The starting design is an antibody Fv directed at peptidyl-prolyl cis-trans isomerase C. All structures and outcomes below reflect how a computational model sees the interface; none comes from an experiment.

Target: MSTIAASHILVEQKFEAEDLLKKLGEGESFADLAKKFSKCPSGQNGGQLGEFGKGQMVLPFEQAAFGLDVDQVSEPVQTQFGYHLILRTK

Starting design: VH: QITLKESGPTLVKPTQTLTLTCTFSGFSLGTSDVSVSWIRQPPGKALEWLASIYFSGNKANNPSLKSRLTVTKDTSKNQVVLTMTNMDPVDTATYYCARTPDKMLSYLTFGVWGQGTLVTVSS VL: DIQMTQSPSSLSTSVGDRVTITCRASQGISSYLAWYQQKPGKAPKLLIYAASSLQSGVASRFSGSGSGTDFTFTISSLQPEDVATYFCQQTHDTSSTFGQGTKLEIK

Computed backbone of the complex, before any changes:
Amino acid sequence: MSTIAASHILVEQKFEAEDLLKKLGEGESFADLAKKFSKCPSGQNGGQLGEFGKGQMVLPFEQAAFGLDVDQVSEPVQTQFGYHLILRTK
Amino acid sequence: QITLKESGPTLVKPTQTLTLTCTFSGFSLGTSDVSVSWIRQPPGKALEWLASIYFSGNKANNPSLKSRLTVTKDTSKNQVVLTMTNMDPVDTATYYCARTPDKMLSYLTFGVWGQGTLVTVSS
Amino acid sequence: DIQMTQSPSSLSTSVGDRVTITCRASQGISSYLAWYQQKPGKAPKLLIYAASSLQSGVASRFSGSGSGTDFTFTISSLQPEDVATYFCQQTHDTSSTFGQGTKLEIK
Repeated sequence: MSTIAASHILVEQKFEAEDLLKKLGEGESFADLAKKFSKCPSGQNGGQLGEFGKGQMVLPFEQAAFGLDVDQVSEPVQTQFGYHLILRTK
Repeated sequence: QITLKESGPTLVKPTQTLTLTCTFSGFSLGTSDVSVSWIRQPPGKALEWLASIYFSGNKANNPSLKSRLTVTKDTSKNQVVLTMTNMDPVDTATYYCARTPDKMLSYLTFGVWGQGTLVTVSS
Repeated sequence: DIQMTQSPSSLSTSVGDRVTITCRASQGISSYLAWYQQKPGKAPKLLIYAASSLQSGVASRFSGSGSGTDFTFTISSLQPEDVATYFCQQTHDTSSTFGQGTKLEIK
């Protein structure tokens, strides 16, 4: 089963994810924004999720993450948890 | 050691409201990437998912029971509470709480379960 | 809801034998399938997630395969402690559903 690696930032509202995308475009670090703003405990480690295969993440997250190139950040992805920004790292 | 324990009444009368509490040890609801669910199993029958509350605070209820179910989380007490209204004899089952495995943002894979509590609904 | 149909409903076999249980989903669920073991009077225990991934602490004689609608659970060499009922669960939808179970006994 093929795997990828990613980091993510989870926020409650779509506009929060959009604001973070703007900050990323202005050169702010994904890891720093995750530490500051992510609602997931993984935010304390820069949002790192490590490697995962298909079936391990909820479908919207999986589809977005596997569709990214390495070092690409997604548009806001809605799941039952809120809105994610996803950075593929491997 | 991670443990989950269900508590609440074991006998309720038809039309009454059931309230069950799941108490967690060995991890913190407030700081863990886990979601908590309630599942029931009527005697001799398949498991049925009832409701979930996610680490984000978002909730989901089984559509067939939606209006009857309320799930809440109290991170200060490390507890999740299920309320189910208008109980009927067909709701007699063992009720379990369960959580997702560590580091898995999955829909509803249940990695750790409580021991369960049998709730009988009869007049 | 997605219906999960297990086969067989019960199975009796010998220690050391290979055991195979199947689960069929009423529609495609990709690899969003879990397998559980449940002993009498006990809560289910997660064995396999994502159709084929072994849960931490689970013996390597347990395995799973399949994707889409047809899934297989295997015990490579049955042990006495494996007597239990086994359930599949689709985790594709928020409204998750379970198979009816397969009761496994030793001859």

Antibody residues are marked HC (heavy chain) or LC (light chain), and unmarked residues belong to the target. Numbering is sequential along each chain.

In CDR-H3, HC L105 lies against target H8, L49 and M57 and shares a backbone hydrogen bond with V58. On one side, HC Y54 and HC F55 of CDR-H2 meet the target loop bearing F81. On the other, LC Y32 of CDR-L1 rests on G55 and L59.

## HC Y107P

HC Y107, in CDR-H3, contacts V58 and Q80 and hydrogen-bonds to the L59 backbone. Proline here is predicted to stabilize the complex strongly, and the mutant becomes the incumbent, the design on which further substitutions are made. The proline sits against Q56 and M57. HC M104 gains S42 and L49, HC L105 gains F81, and LC Y49 loses Q56. Proline's restricted backbone may hold the loop in a shape that seats its neighbours better.

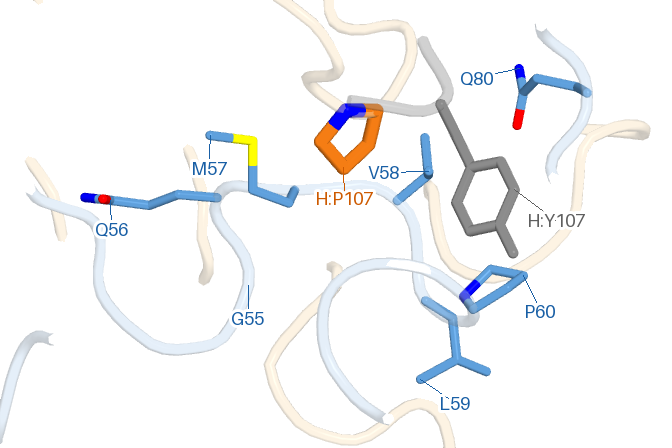
HC Y107P beside target G55 to P60 and Q80, with the old side chain gray, the new one orange and target residues blue. Throughout, dashed lines are the polar contacts of just the one model drawn; the text goes by what most predictions agree on, which may be fewer bonds.

## HC F55E/S56V with LC Y32F

HC F55 touches L10, C40, P41 and F81, while HC S56 contacts F81 and bonds to its backbone. LC Y32 supplements its packing with hydrogen bonds to E62 and the M57 and L59 backbones. The mutant is predicted to destabilize the complex severely and is dropped. It cannot be placed reliably on the target. A charge on a nonpolar patch and the missing tyrosine hydroxyl are both plausible causes.

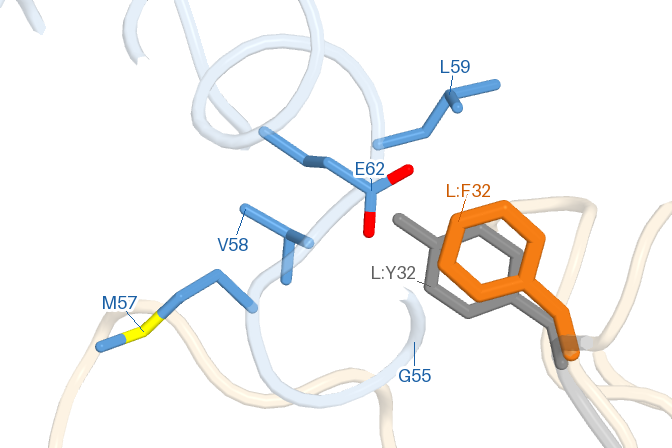
LC Y32F, overlaid on the incumbent's pose, near target G55, M57, L59 and E62.

## HC P107F

Phenylalanine replaces the proline lying on Q56 and M57. Strong destabilization is predicted, so proline stays. No dependable pose emerges, but the result fits the idea that the loop needs proline's constraint more than an aromatic ring.

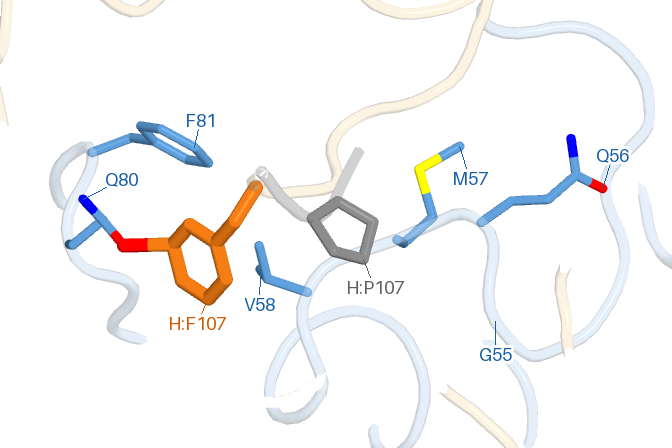
HC P107F with target G55 to V58, Q80 and F81.

## HC Y54L/K103L with LC Y32H

HC Y54 spans Q80 and F81, HC K103 in CDR-H3 grazes Q56, and LC Y32 bonds to M57, L59 and E62. Together the substitutions are predicted to destabilize the complex greatly, and none is kept. HC L54 retains only F81, and HC L103 skims L49 and M57. LC H32 preserves the packing and the M57 bond but loses the bonds to L59 and E62. Removing either tyrosine could account for the decline.

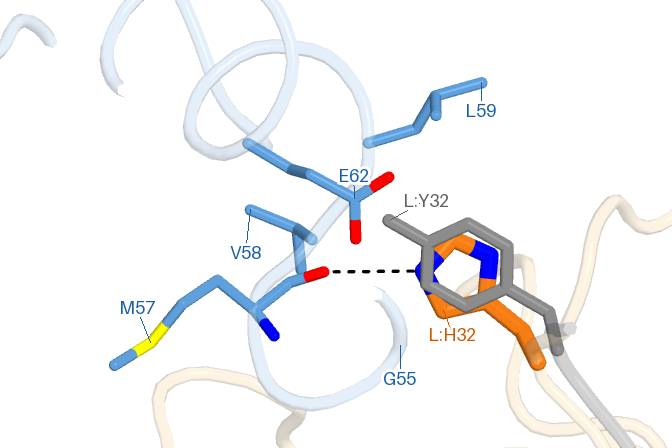
LC Y32H with target G55, M57, L59 and E62.

## HC S106M

HC S106, in CDR-H3, only brushes Q56, M57, V58 and F81. Methionine leaves predicted stability about the same, and the incumbent stands. The longer side chain makes similarly faint contact with Q56, V58 and F81, suggesting that it finds no pocket to fill.

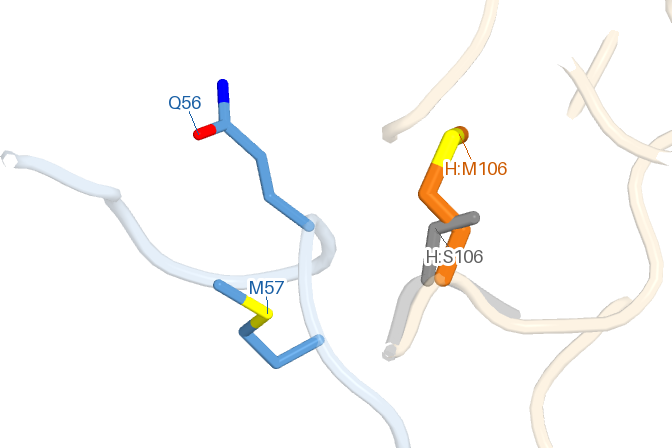
HC S106M near target Q56 and M57.

## HC L105F

HC L105 nestles among H8, L49, F61, F81 and H84. Enlarging it to phenylalanine is predicted to destabilize the complex sharply, and leucine is retained. The ring keeps most of these partners, and the backbone bond to V58 survives, but F61 is exchanged for C40. The pocket probably fits a branched aliphatic group better than a broad, flat ring.

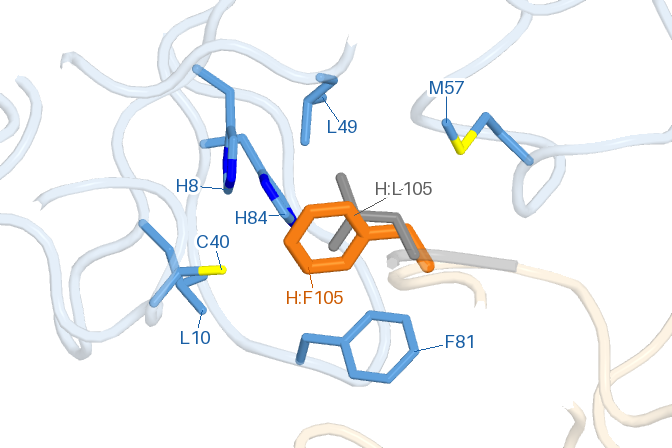
HC L105F among target H8, C40, L49, F81 and H84.

## HC L108F

Phenylalanine replaces a CDR-H3 leucine that scarcely reaches Q80. The prediction is a large destabilization, and the mutant is set aside. The ring now lies against Q80 and F81, so the contacts alone do not explain the loss. It may crowd a loop that CDR-H2 already engages.

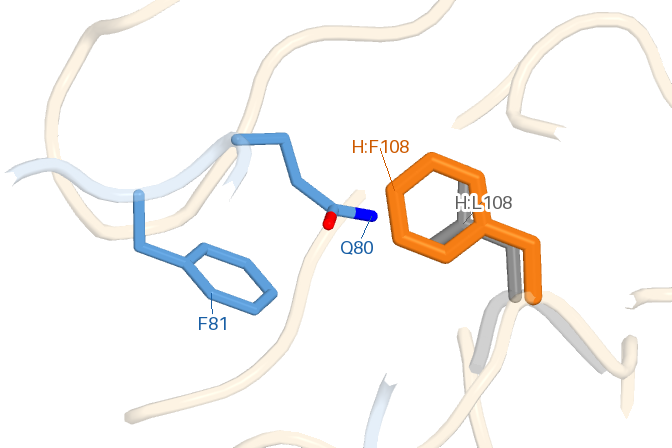
HC L108F beside target Q80 and F81.

## HC F55Y

This substitution adds a hydroxyl to the ring bridging L10, C40, P41 and F81. It is predicted to destabilize the complex and is not kept. Tyrosine holds only F81, perhaps because the largely nonpolar patch cannot accommodate its polar tip.

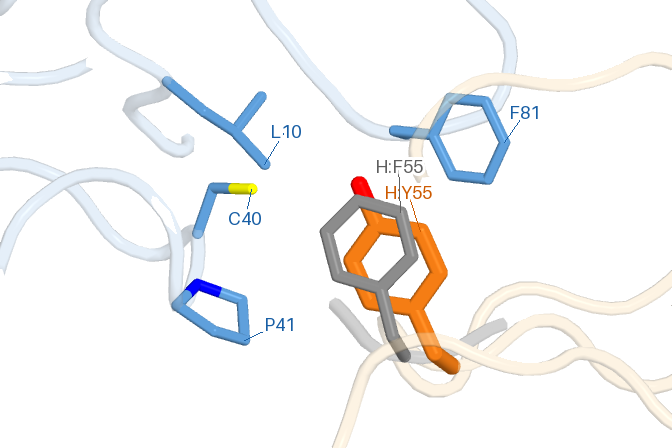
HC F55Y with target L10, C40, P41 and F81.

## LC Y32L

LC Y32 covers G55 and L59 while bonding to M57, L59 and E62. Leucine is predicted to destabilize the complex, so tyrosine remains. The packing on G55 and L59 persists, but leucine's side chain cannot form hydrogen bonds, and their loss is the likely cost.

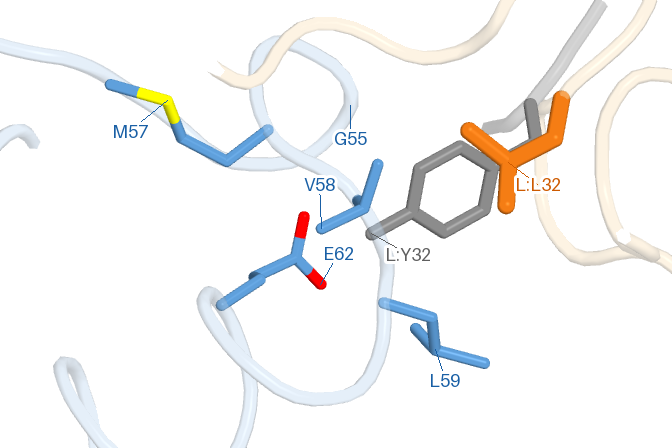
LC Y32L with target G55, M57, L59 and E62.

## HC S32K/S56V with LC T94S

HC S32 in CDR-H1 grazes P41, LC T94 in CDR-L3 grazes Q80, and HC S56 contacts F81 and bonds to its backbone. Predicted stability is essentially unchanged, and the incumbent is retained. HC V56 still touches F81 without the hydrogen bond, while HC K32 and LC S94 make no lasting contact. That bond appears dispensable, which also makes HC S56V a less likely cause of the earlier severe loss.

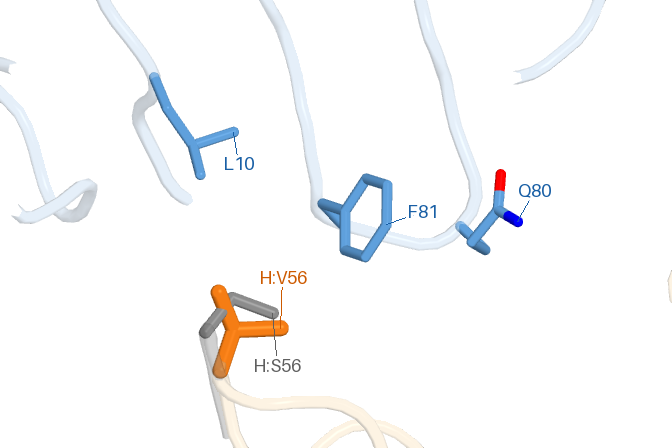
HC S56V near target L10, Q80 and F81.

## HC F55M

Methionine takes the place of the ring that contacts L10, C40, P41 and F81. The mutant is predicted to destabilize the complex and is discarded. Like tyrosine, methionine keeps only F81. Hydrophobicity alone thus seems insufficient: the patch appears to prefer a group that is both rigid and nonpolar.

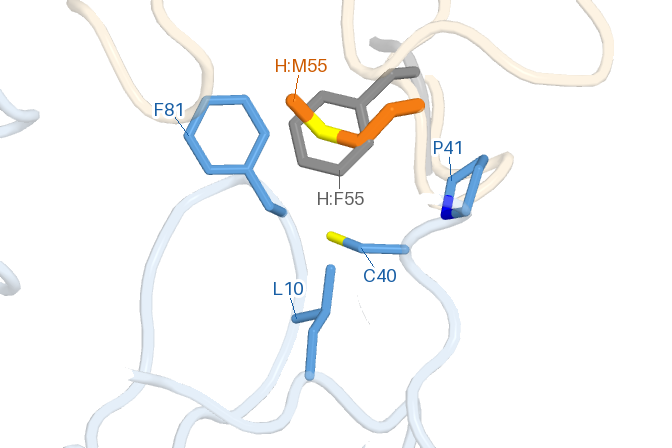
HC F55M with target L10, C40, P41 and F81.

## HC S35G/S56T/G57D

HC S35 in CDR-H1 lightly touches F81, HC S56 bonds to its backbone, and HC G57 in CDR-H2 has no regular partner. The combination is predicted to destabilize the complex and is not adopted. HC T56 preserves serine's interactions, and the other two new residues make no consistent contact. HC N58 even gains packing on Q80, and HC P101 on F81. The contacts do not explain the decline, though adding one glycine and removing another could alter backbone preferences.

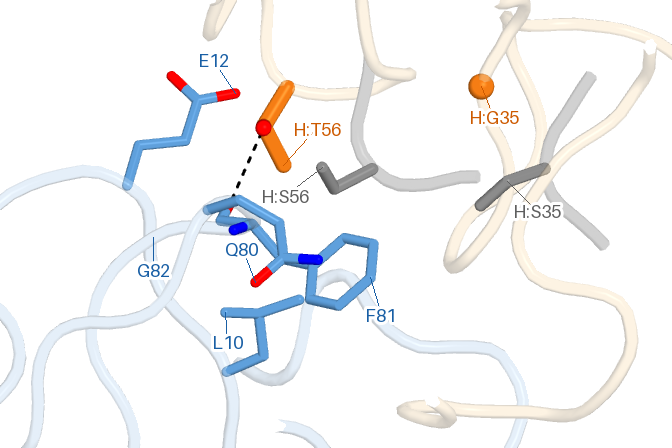
HC S35G/S56T with target L10, E12, Q80, F81 and G82.

## HC D33I/S56T/M104P

HC D33 in CDR-H1 rests on P41, HC S56 engages F81, and HC M104 in CDR-H3 contacts S42 and L49. This mutant is predicted to stabilize the complex and becomes the incumbent. HC I33 keeps P41, HC T56 keeps F81 without the hydrogen bond, and HC P104 keeps only L49. LC Y32 adds packing on E62, while HC L105 loses L49. Isoleucine may suit the nonpolar P41 better than aspartate does, and another proline may stiffen CDR-H3, but the contributions cannot be separated.

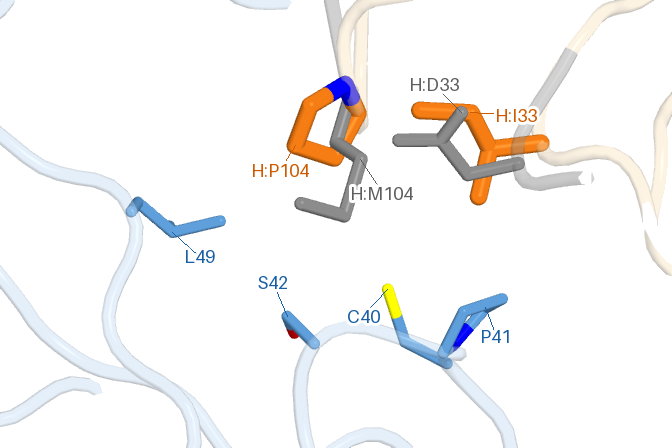
HC D33I/M104P with target C40, P41, S42 and L49.

## HC P107Q

HC P107, still against Q56 and M57, becomes glutamine. The substitution is predicted to destabilize the complex strongly, and proline is kept. Glutamine contacts G55 and hydrogen-bonds to the backbones of G55 and Q56. These bonds apparently cannot replace proline's shaping of the loop, which tyrosine and phenylalanine would also lack.

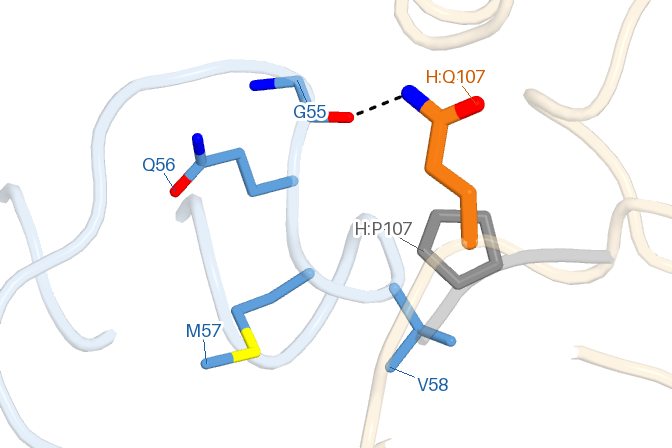
HC P107Q along target G55 to V58.

## HC S35N

Asparagine replaces a serine at the fringe of F81. Little change in stability is predicted, and the incumbent stays. The new contact with F81 is just as marginal, so this side chain probably contributes little directly.

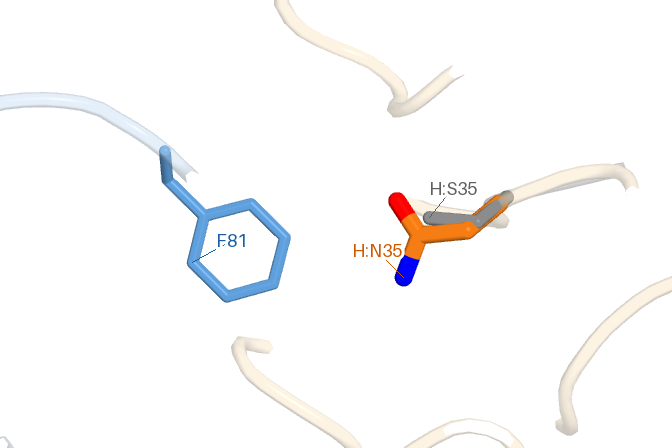
HC S35N near target F81.

## LC Y32D

LC Y32 now lies against G55, L59 and E62, with its hydrogen bonds intact. Aspartate is predicted to destabilize the complex severely and is rejected. It merely brushes L59, and HC P107 loses Q56. Unlike leucine, aspartate gives up the packing as well as the bonds, and its charge may repel E62.

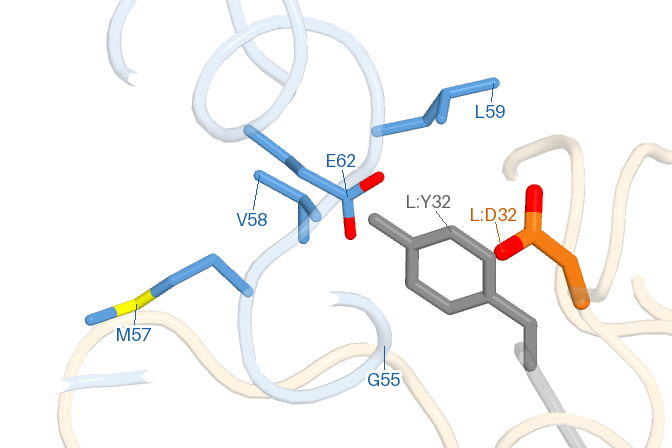
LC Y32D with target G55, M57, L59 and E62.

## HC S106G

This substitution removes a side chain where HC S106 skims Q56, V58 and F81. The predicted effect is about neutral, and serine is retained. Glycine faintly touches those residues and M57. HC L105 trades M57 for L49, and HC P107 loses Q56. Since methionine is also tolerated, side-chain size seems to matter little here.

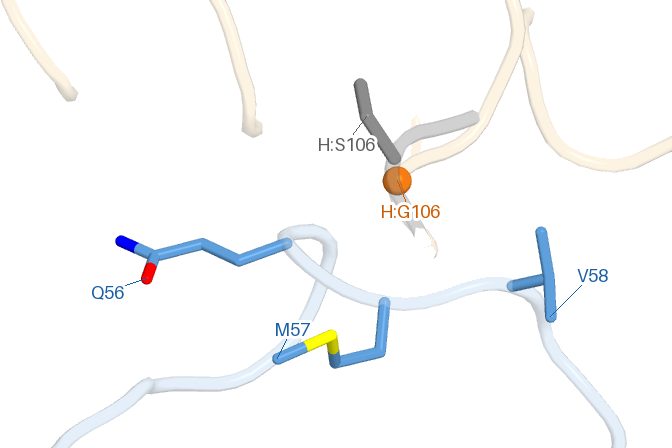
HC S106G near target Q56, M57 and V58.

## HC T109Y

HC T109, in CDR-H3, has no persistent contact with the target. Tyrosine is predicted to stabilize the complex, giving a new incumbent. It hydrogen-bonds to the G55 backbone, and LC T94 now settles against Q80. The longer side chain probably spans a gap that threonine cannot.

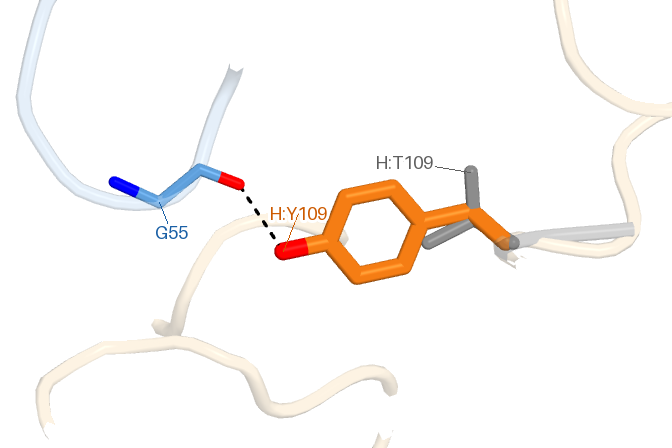
HC T109Y beside target G55.

## Final design

The best design overall carries HC D33I/S56T/M104P/Y107P/T109Y with an unchanged light chain. Its interface is modelled with confidence, and the complex is predicted to be far more stable than the starting one.

Final sequence: VH: QITLKESGPTLVKPTQTLTLTCTFSGFSLGTSIVSVSWIRQPPGKALEWLASIYFTGNKANNPSLKSRLTVTKDTSKNQVVLTMTNMDPVDTATYYCARTPDKPLSPLYFGVWGQGTLVTVSS VL: DIQMTQSPSSLSTSVGDRVTITCRASQGISSYLAWYQQKPGKAPKLLIYAASSLQSGVASRFSGSGSGTDFTFTISSLQPEDVATYFCQQTHDTSSTFGQGTKLEIK

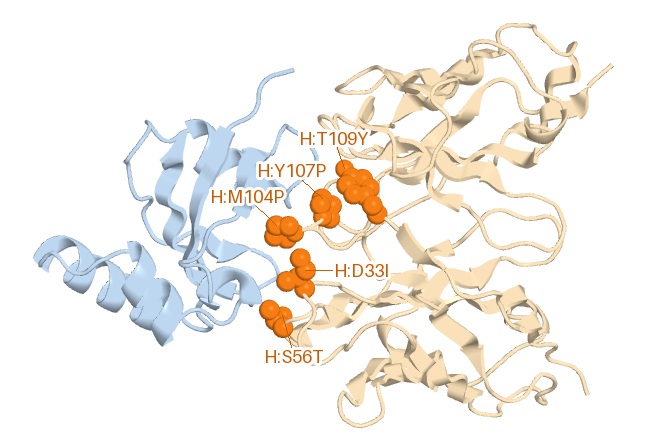
The final complex, with the target pale blue, the antibody pale orange and side chains that differ from the start as orange spheres.

## What the target wants

The predictions favor leucine at HC 105, lodged among H8, M57, F61, F81 and H84 with its backbone paired to V58, and proline at HC 107 against Q56 to V58. Two aromatic residues flank this core: phenylalanine at HC 55 for the L10, C40, P41 and F81 patch, and tyrosine at LC 32 for both packing and hydrogen bonds around M57, L59 and E62. Tyrosine at HC 109 adds a bond to G55. Support for HC I33, HC Y54, HC T56 and HC P104 comes only from combined substitutions, while HC 106 tolerates both small and long side chains.

The predictions disfavor phenylalanine at HC 105 or HC 108, loss of the HC 107 proline, a polar or flexible replacement at HC 55, and an aliphatic or especially an acidic residue at LC 32. Added contacts are not enough on their own, as HC P107Q and HC L108F show; the modelled interface appears to reward them when the fit of the core is preserved.